# Nanobody substitutions against an actinomycete polyketide cyclase family protein

The target was a polyketide cyclase / dehydrase and lipid transport protein from Actinomycetes, possibly a single domain of it.

Target sequence: MPKNLEATVDILAAPERVWQIVSDLSRMPEFSPMTRKMIPLGTPKAGTWTVNWNKDGWKVWPTSSRIVRFEPEREFAFRMNENGTTWSFTLEPIANGTRLTERRDVSAGVRWPVRKVIDTVLGGEPAFEENLLDGMKKTLAAIKAAAEAA

Starting nanobody, numbered sequentially: QVQLVESGGGLVQPGGSLRLSCAASGSDISDYSLGWYRQAPGKQRELVAHILIVGVTNYADSVKGRFTISRDNAKNTVYLQMNSLKPEDTAVYYCNEYVALGGPGGTKPVLGGGSWGQGTQVTVSS

Structure prediction before any mutation:
């Protein structure tokens, strides 16, 4: 059974600064090396679709998502159409900055074809989820570095 | 889970055209990204074309400029228009959901992860 994933980092920057970075989809390639582009189809807000161009080595492929929550300085969340998962960045003010949490929410379940591929091709859900969690931590570290560099 | 049935295959000469159809039942295709796949004898199944829910399309290099994927949500059907057919296009063609793994920065393509139908045979021969 796939499970919810979560990673957190504390950033020495105000929630406004962290929000400006996290919500700027044009900067997603800086934080996620497997992202070539993330293109909103209109002004980013709840209901806006995105087209995501992904890269892994020589392979490039498109996916789509829908922004489901876009709450300035609080939360940015989107649902991936091609697997049914919801991803979010949640900002919490703390004494000396911002606590940024990235989550994968699978409470609605992962689409059956995705589950079968995980089980048969990728060595089962634990191995796949460990790789995802590592990527989430790298993304958070990159966002932290960008926010603190100002 | 959506159920998909392929049709429209046949025997055609090189340079000819065929239009494949993928009829869906059990769910509304407007909720899915969908793809056409093919498997030639002795070869692995490969993605030929796909269309995202928002209408963006992508093609394998070997068919780019010759094949067109489209959908008609009112008929609950996905199409593959195949023009300028070559003997190398000979294969059984399948329709399936297009799915991707991971999330931001971690998405990977999937080759043939769902239940497969019987497919439709396309033969390009002089």
């Amino acid at each position: 059974m796939p499970k919810n994933l979560e990673a957190t980092v504390d950033i020495l920057a105000a929630p406004e600064r962290v929000w400006q970075i996290v919500s700027d989809l044009s900067r997603m390639p800086e934080f996620s090396p497997m992202t070539r582009k993330m293109i909103p189809l209109g002004t980013p807000k709840a209901g806006t679709w995105t087209v995501n161009w992904n890269k892994d080595g020589w392979k490039v492929w498109p996916t789509s998502s829908r922004i489901v929550r876009f709450e300035p300085e609080r939360e940015f969340a989107f649902r991936m159409n091609e697997n049914g998962t919801t991803w979010s960045f949640t900002l919490e003010p703390i004494a000396n900055g911002t606590r940024l949490t990235e989550r994968r929410d699978v409470s609605a379940g992962v689409r059956w074809p995705v589950r079968k591929v995980i089980d048969t091709v990728l060595g089962g859900e634990p191995a796949f989820e460990e790789n995802l969690l590592d990527g989430m931590k790298k993304t958070l570290a990159a966002i932290k570095a960008a926010a603190e560099a100002a | 889970q959506v159920q998909l049935v392929e049709s429209g295959g046949g025997l055609v000469q090189p340079g000819g055209s065929l239009r494949l159809s993928c009829a869906a039942s059990g769910s509304d295709i407007s909720d899915y990204s969908l793809g056409w796949y093919r498997q030639a004898p002795g070869k692995q199944r490969e993605l030929v074309a796909h269309i995202l829910i928002v209408g963006v399309t992508n093609y394998a290099d070997s068919v780019k400029g010759r094949f067109t994927i489209s959908r008609d949500n009112a008929k609950n059907t996905v199409y593959l228009q195949m023009n300028s057919l070559k003997p190398e296009d000979t294969a059984v063609y399948y329709c399936n959901e297009y799915v991707a793994l991971g999330g931001p920065g971690g998405t990977k393509p999937v080759l043939g992860g769902g239940s497969w139908g019987q497919g439709t045979q396309v033969t390009v021969s002089s």

Every structure and effect on binding described here came from computation, and none was measured.

## Step 1: Val99Leu

With Val99Leu in CDR3, the nanobody was predicted to bind more tightly, and this became the working design. Both side chains rested against the target's helical Pro113 and Val114, so the longer leucine probably filled the same hydrophobic patch better.

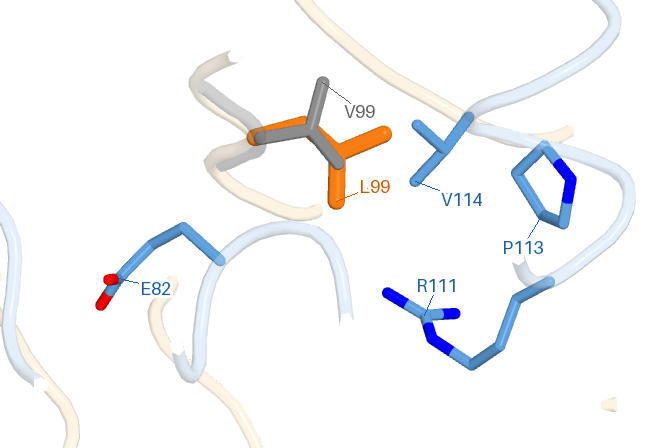
Val99Leu, with the old side chain gray, the new one orange, and target residues Glu82, Arg111, Pro113 and Val114 blue. Only one of the repeated predictions is pictured each time, with dashes for its possible hydrogen bonds; the discussion ignores those that don't recur across predictions.

## Step 2: Glu97Arg + Gly103Asn + Gly112Asp

Glu97Arg + Gly103Asn + Gly112Asp, all in CDR3, was expected to hurt badly and was dropped. Asn103 reached target Trp87, but Arg97 lost glutamate's salt bridge to target Arg111, and Asp112 found no stable partner. The nanobody shifted, parting its Ser33 from target Asn81 and Glu82. Charge reversal was a plausible cause, though never tested alone.

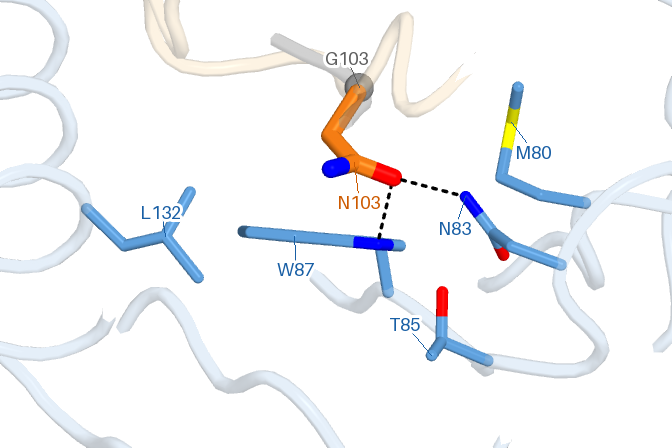
Gly103Asn near target Met80, Asn83 and Trp87.

## Step 3: Leu52Gly

Leu52Gly in CDR2 was predicted to be very harmful, so leucine stayed. It had lain against Pro62 and Thr63 on a target strand, whereas glycine made no lasting contact. As a lone substitution, this was good evidence that covering the strand mattered.

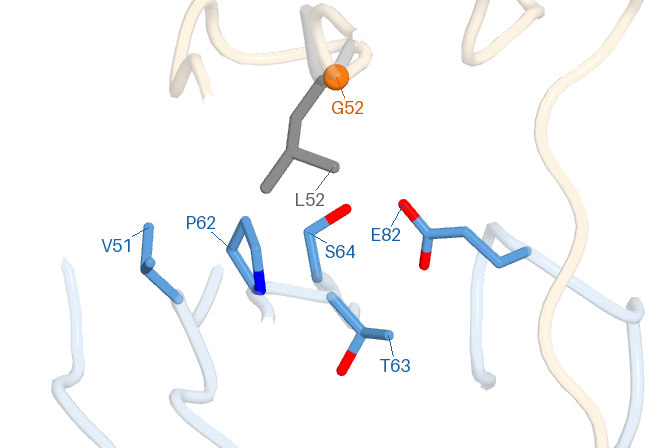
Leu52Gly beside target Pro62 and Thr63.

## Step 4: Leu99Val + Leu101Pro + Pro104Gly

The CDR3 variant Leu99Val + Leu101Pro + Pro104Gly was predicted to bind more weakly and was set aside. Besides undoing step 1, it traded position 101's contacts with target Ile118 and Phe128 for Trp61. Gly104 gave up proline's packing against target Met28, Phe78 and Trp87, and binder Gly102 lost its backbone hydrogen bond to target Asn83. Reduced hydrophobic burial probably contributed.

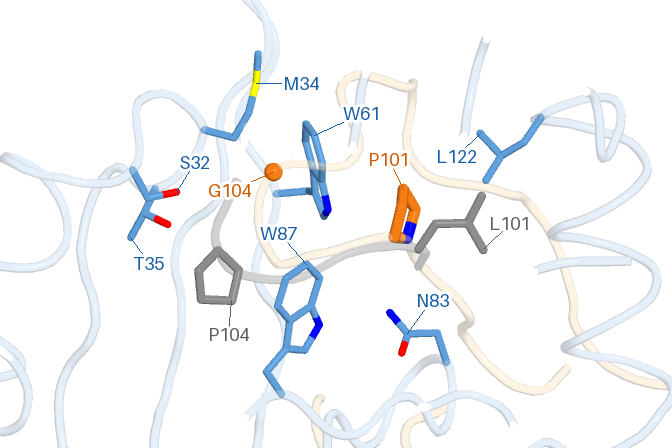
Leu101Pro and Pro104Gly with target Met34, Trp61, Asn83 and Trp87.

## Step 5: Ser33Leu + Ala100Thr + Gly113Thr

Much weaker binding was predicted for Ser33Leu + Ala100Thr + Gly113Thr, which was discarded. The nanobody could not be placed reliably, leaving only the old contacts to interpret. In CDR1, Ser33 had hydrogen-bonded to target Asn81 and Glu82, which a leucine side chain cannot do. Branched threonine may also have disturbed the backbone bonds from CDR3's Ala100 to target Glu82 and Asn83.

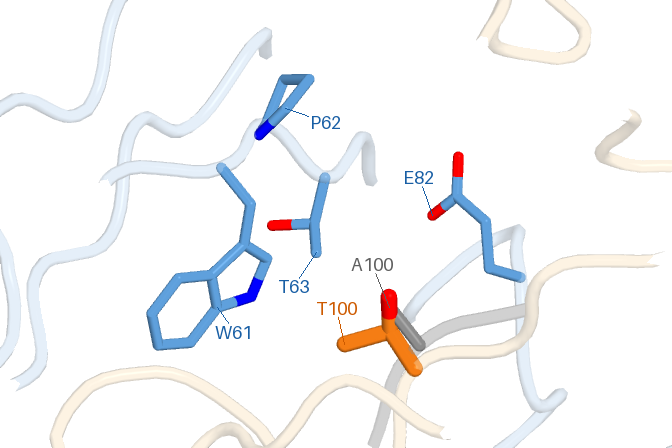
Ala100Thr near target Trp61, Thr63 and Glu82.

## Step 6: Ser33Gly + Leu52Tyr + Thr57Gly

Ser33Gly + Leu52Tyr + Thr57Gly, spanning CDR1 and CDR2, was expected to hurt severely and was not kept. No trustworthy complex emerged. Binder Thr57 had only grazed target Trp53, so the likelier causes were loss of the serine hydroxyl or a poor fit for tyrosine where leucine had met target Pro62 and Thr63.

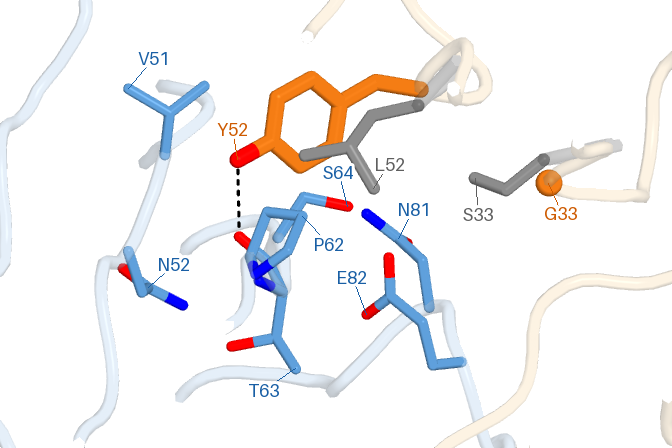
Leu52Tyr and Ser33Gly with target Pro62, Thr63, Asn81 and Glu82.

## Step 7: Asn58Leu + Gly102Lys + Gly112Ser

With Asn58Leu + Gly102Lys + Gly112Ser, the nanobody was predicted to bind far more weakly, and the working design stood. CDR2's Leu58 added target Val51 and Trp53, but Lys102 met target Leu132 in place of glycine's backbone hydrogen bonds to Asn83 and Trp87. Binder Ser112 held no contact. The nanobody shifted and its Ser33 again lost its partners, perhaps because lysine could not fit where glycine had sat.

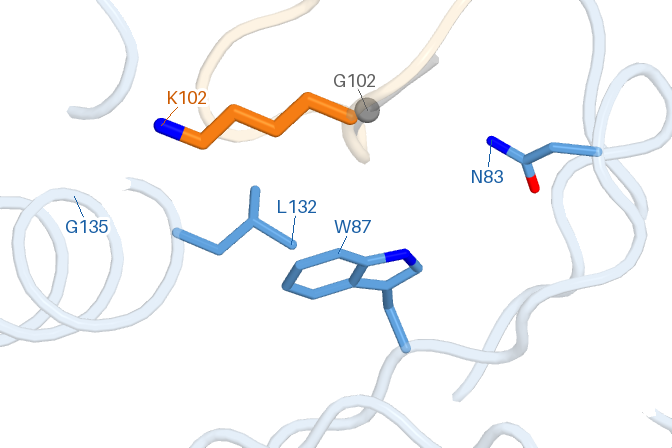
Gly102Lys among target Asn83, Trp87 and Leu132.

## Step 8: Val54Thr + Ala100Tyr + Gly113Tyr

Val54Thr + Ala100Tyr + Gly113Tyr was predicted to be strongly harmful and was rejected. Contacts actually broadened: Thr54 added target Val51, Tyr113 met target Val117 and Val121, and Tyr100 spread over target Trp61, Thr63, Met80 and Glu82. However, position 100 lost its backbone pairing with Glu82. That loss, or a polar threonine against target Leu41 and Trp49, may have outweighed the extra packing.

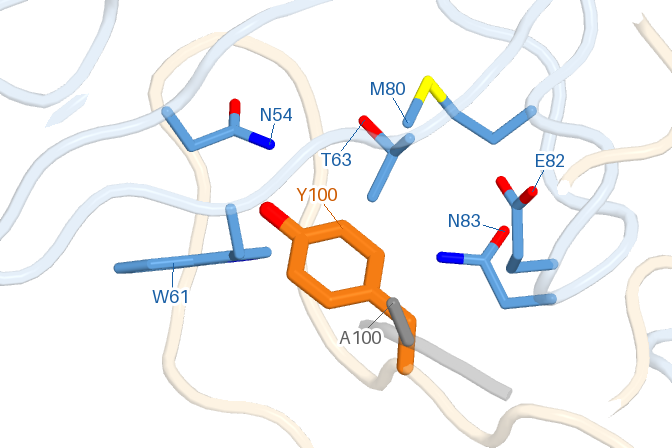
Ala100Tyr with target Trp61, Thr63, Met80 and Glu82.

## Step 9: Tyr98Val + Ala100His + Pro104Trp

The CDR3 combination Tyr98Val + Ala100His + Pro104Trp was expected to hurt greatly and went no further. Val98 lost tyrosine's hydrogen bond to the target's Pro62 backbone and scarcely reached Glu82. His100 preserved alanine's backbone bonds, while Trp104 added target Ser32, Phe89, Thr139 and a hydrogen bond to Glu102. The loss at 98 or crowding by the larger rings could have been responsible, but the contacts did not settle it.

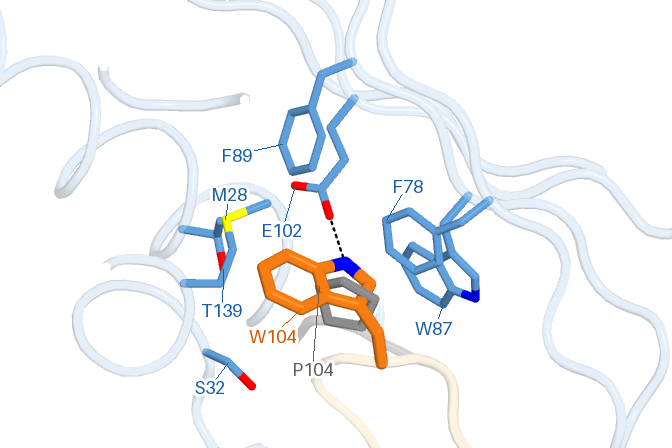
Pro104Trp among target Phe78, Trp87, Phe89 and Glu102.

## Step 10: Tyr32Leu + Gly106Ile + Thr107Val

Tyr32Leu + Gly106Ile + Thr107Val was predicted to be helpful and entered the working design. Where glycine had hardly reached the target, Ile106 nestled against its Met34, Asn131 and Leu132. Val107 kept target Asn54 and added Trp61, while CDR1's Leu32 only brushed target Arg111. The hydrogen bond to the target's Pro62 backbone passed from binder Tyr98 to His50. New hydrophobic packing by CDR3 was the likeliest benefit, although no substitution was isolated.

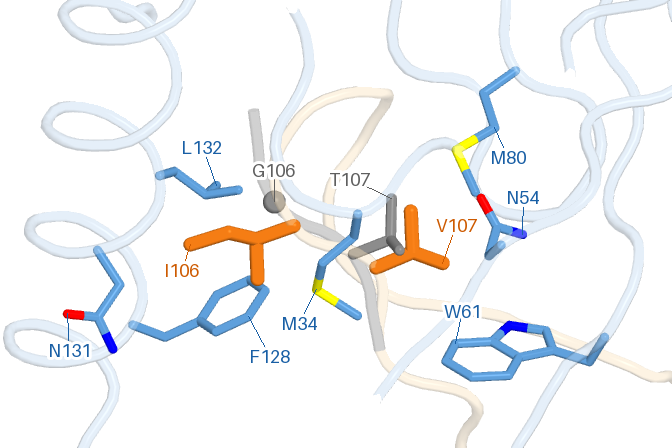
Thr107Val and Gly106Ile with target Met34, Asn54, Trp61 and Leu132.

## Step 11: Leu32Tyr + Ile53Pro + Gly114Ala

The nanobody carrying Leu32Tyr + Ile53Pro + Gly114Ala was predicted to bind more tightly and became the working design. Restored Tyr32 leaned on target Arg111, Pro53 kept isoleucine's contact with target Trp49, and Ala114 met target Pro113. Binder Asp31 gained a salt bridge to target Arg66 and a backbone hydrogen bond to Asn81, while binder Asn58 reached target Trp61. Proline and alanine may have steadied their loops, but their separate effects were unknown.

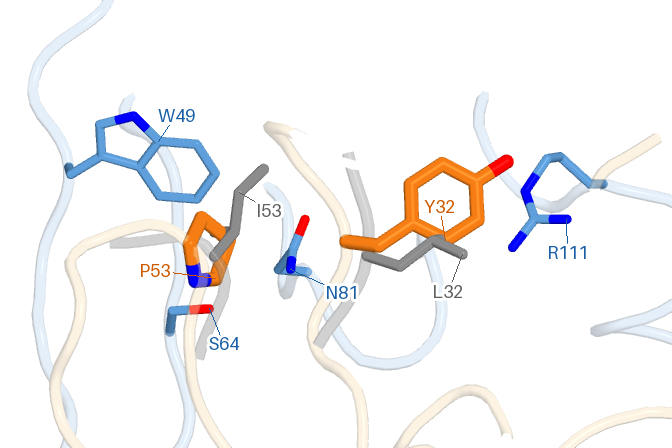
Ile53Pro and Leu32Tyr near target Trp49, Asn81 and Arg111.

## Step 12: Gly105Asn

Gly105Asn in CDR3 was predicted to be harmless but no better, so glycine remained. Its backbone pairing with target Met34 gave way to a hydrogen bond to the target's Leu132 backbone and contact with Gly135. Together with some new packing elsewhere in CDR3, these changes apparently balanced out.

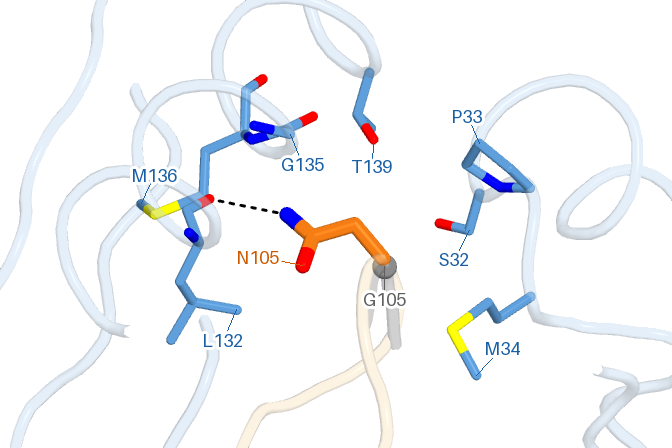
Gly105Asn with target Met34, Leu132 and Gly135.

## Step 13: Ser33Lys + Tyr98Asn + Val107Ser

Ser33Lys + Tyr98Asn + Val107Ser was predicted to be very harmful and was dropped. The modelled placement was too uncertain to show new contacts. Binder Tyr98 had lain against target Glu82, and Val107 against target Asn54 and Trp61, packing that smaller polar residues might not sustain. Leucine, glycine and now lysine at binder position 33 had all accompanied unreliable placement, suggesting a need for serine, though always alongside other substitutions.

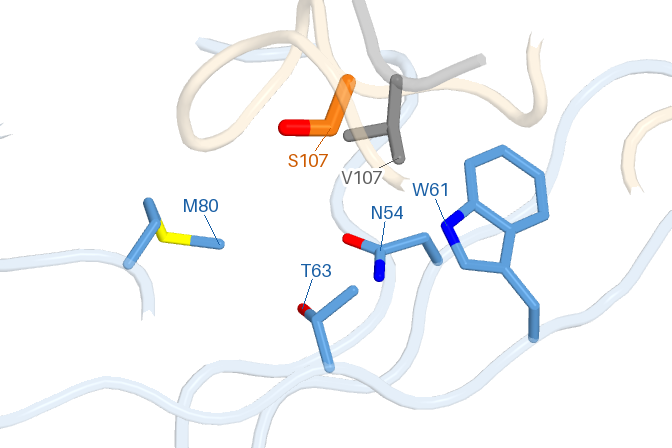
Val107Ser beside target Asn54 and Trp61.

## Step 14: Gly103Leu + Gly105Ser + Ile106Val

Far weaker binding was expected from Gly103Leu + Gly105Ser + Ile106Val, leaving the working design unchanged. Leu103, like glycine, only skimmed target Met80 and Trp87. Ser105 met target Gly135 but lost the backbone bond to Met34, and Val106 no longer reached target Met34 or Asn131. Step 12 had tolerated losing that bond, so uncompensated separation from Met34 or strain from replacing both glycines seemed more likely explanations.

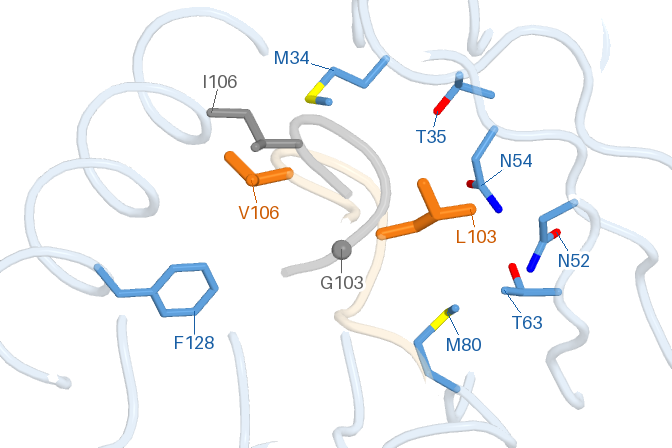
Ile106Val and Gly103Leu near target Met34, Met80 and Phe128.

## Step 15: Tyr98Trp + Leu101Ile + Val110Ile

Tyr98Trp + Leu101Ile + Val110Ile was expected to hurt and was not adopted. Trp98 added target Trp61 and Thr63, while both isoleucines left target Val121 for other residues of that helical stretch. Binder Lys108 lost its salt bridge to target Glu125. Even these conservative changes in shape seemed enough to reseat CDR3 less favorably.

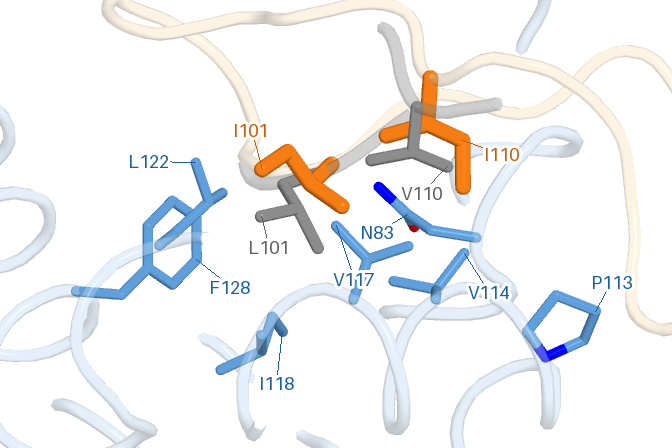
Leu101Ile and Val110Ile with target Val114, Val117, Ile118 and Phe128.

## Step 16: Asp31Arg + Pro53Tyr + Ile106Asn

With Asp31Arg + Pro53Tyr + Ile106Asn, the nanobody was predicted to bind more weakly, and the variant was set aside. Arg31 forfeited the salt bridge to target Arg66, while Tyr53 still met target Trp49. Polar Asn106 kept target Met34 and Leu132 but lost Phe128 and Asn131. Either charge reversal or reduced packing could have explained the result.

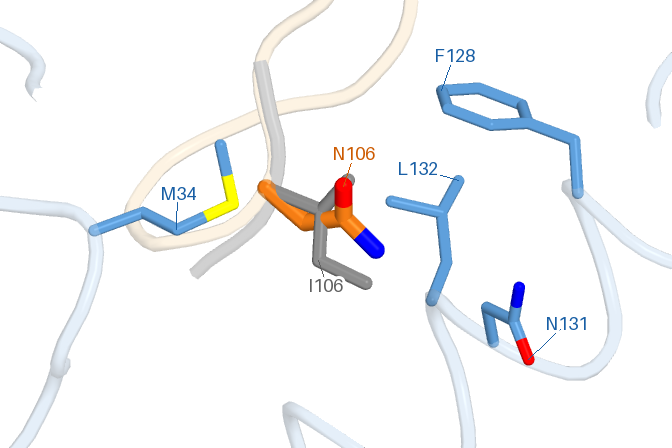
Ile106Asn among target Met34, Phe128, Asn131 and Leu132.

## Ile53Pro + Val99Leu + Gly106Ile + Thr107Val + Gly114Ala

The working design from step 11 was the best overall. Its interface was modelled with confidence, and it was predicted to bind far more tightly than the starting nanobody.

Final sequence: QVQLVESGGGLVQPGGSLRLSCAASGSDISDYSLGWYRQAPGKQRELVAHILPVGVTNYADSVKGRFTISRDNAKNTVYLQMNSLKPEDTAVYYCNEYLALGGPGIVKPVLGGASWGQGTQVTVSS

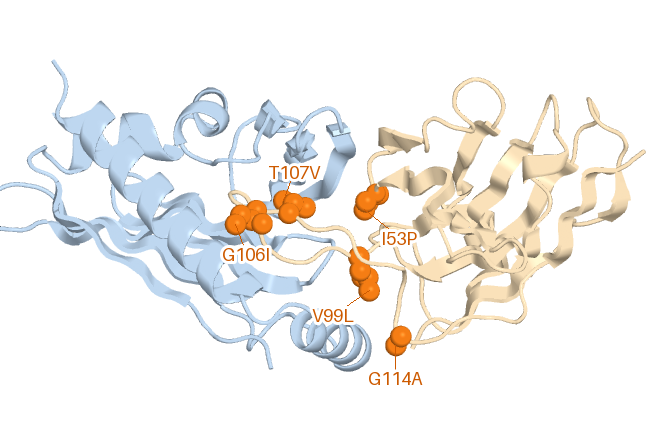
The final complex, with the target pale blue, the binder pale orange and side chains differing from the start as orange spheres.

## What the predictions favored

The predictions favored aliphatic CDR3 side chains on the target's hydrophobic surfaces: Leu99 on target Val114 and Val117, Leu101 on target Ile118, Val121 and Phe128, Ile106 on target Met34 and Leu132, and Val107 on target Trp61. Binder Pro104 suited target Phe78 and Trp87. In CDR2, Leu52 covered target Pro62 and Thr63, while Pro53 and Val54 covered target Trp49. Of these, only Leu52 and Leu99 were supported by single substitutions.

Along the target's Asn81 to Asn83 loop, the favored binder residues were small: Ser33 for its hydrogen bonding, and Ala100 and Gly102 for close backbone approach. Complementary charges completed the interface, with binder Asp31, Glu97 and Lys108 facing target Arg66, Arg111 and Glu125, respectively.

The predictions argued against stripping the binder's Leu52 side chain and, on evidence from combined substitutions, against replacing Ser33, enlarging positions 100, 102 or 103, or reversing the charge at 31 or 97. Extra contacts from bulky aromatic residues did not rescue variants that gave up existing hydrogen bonds or salt bridges.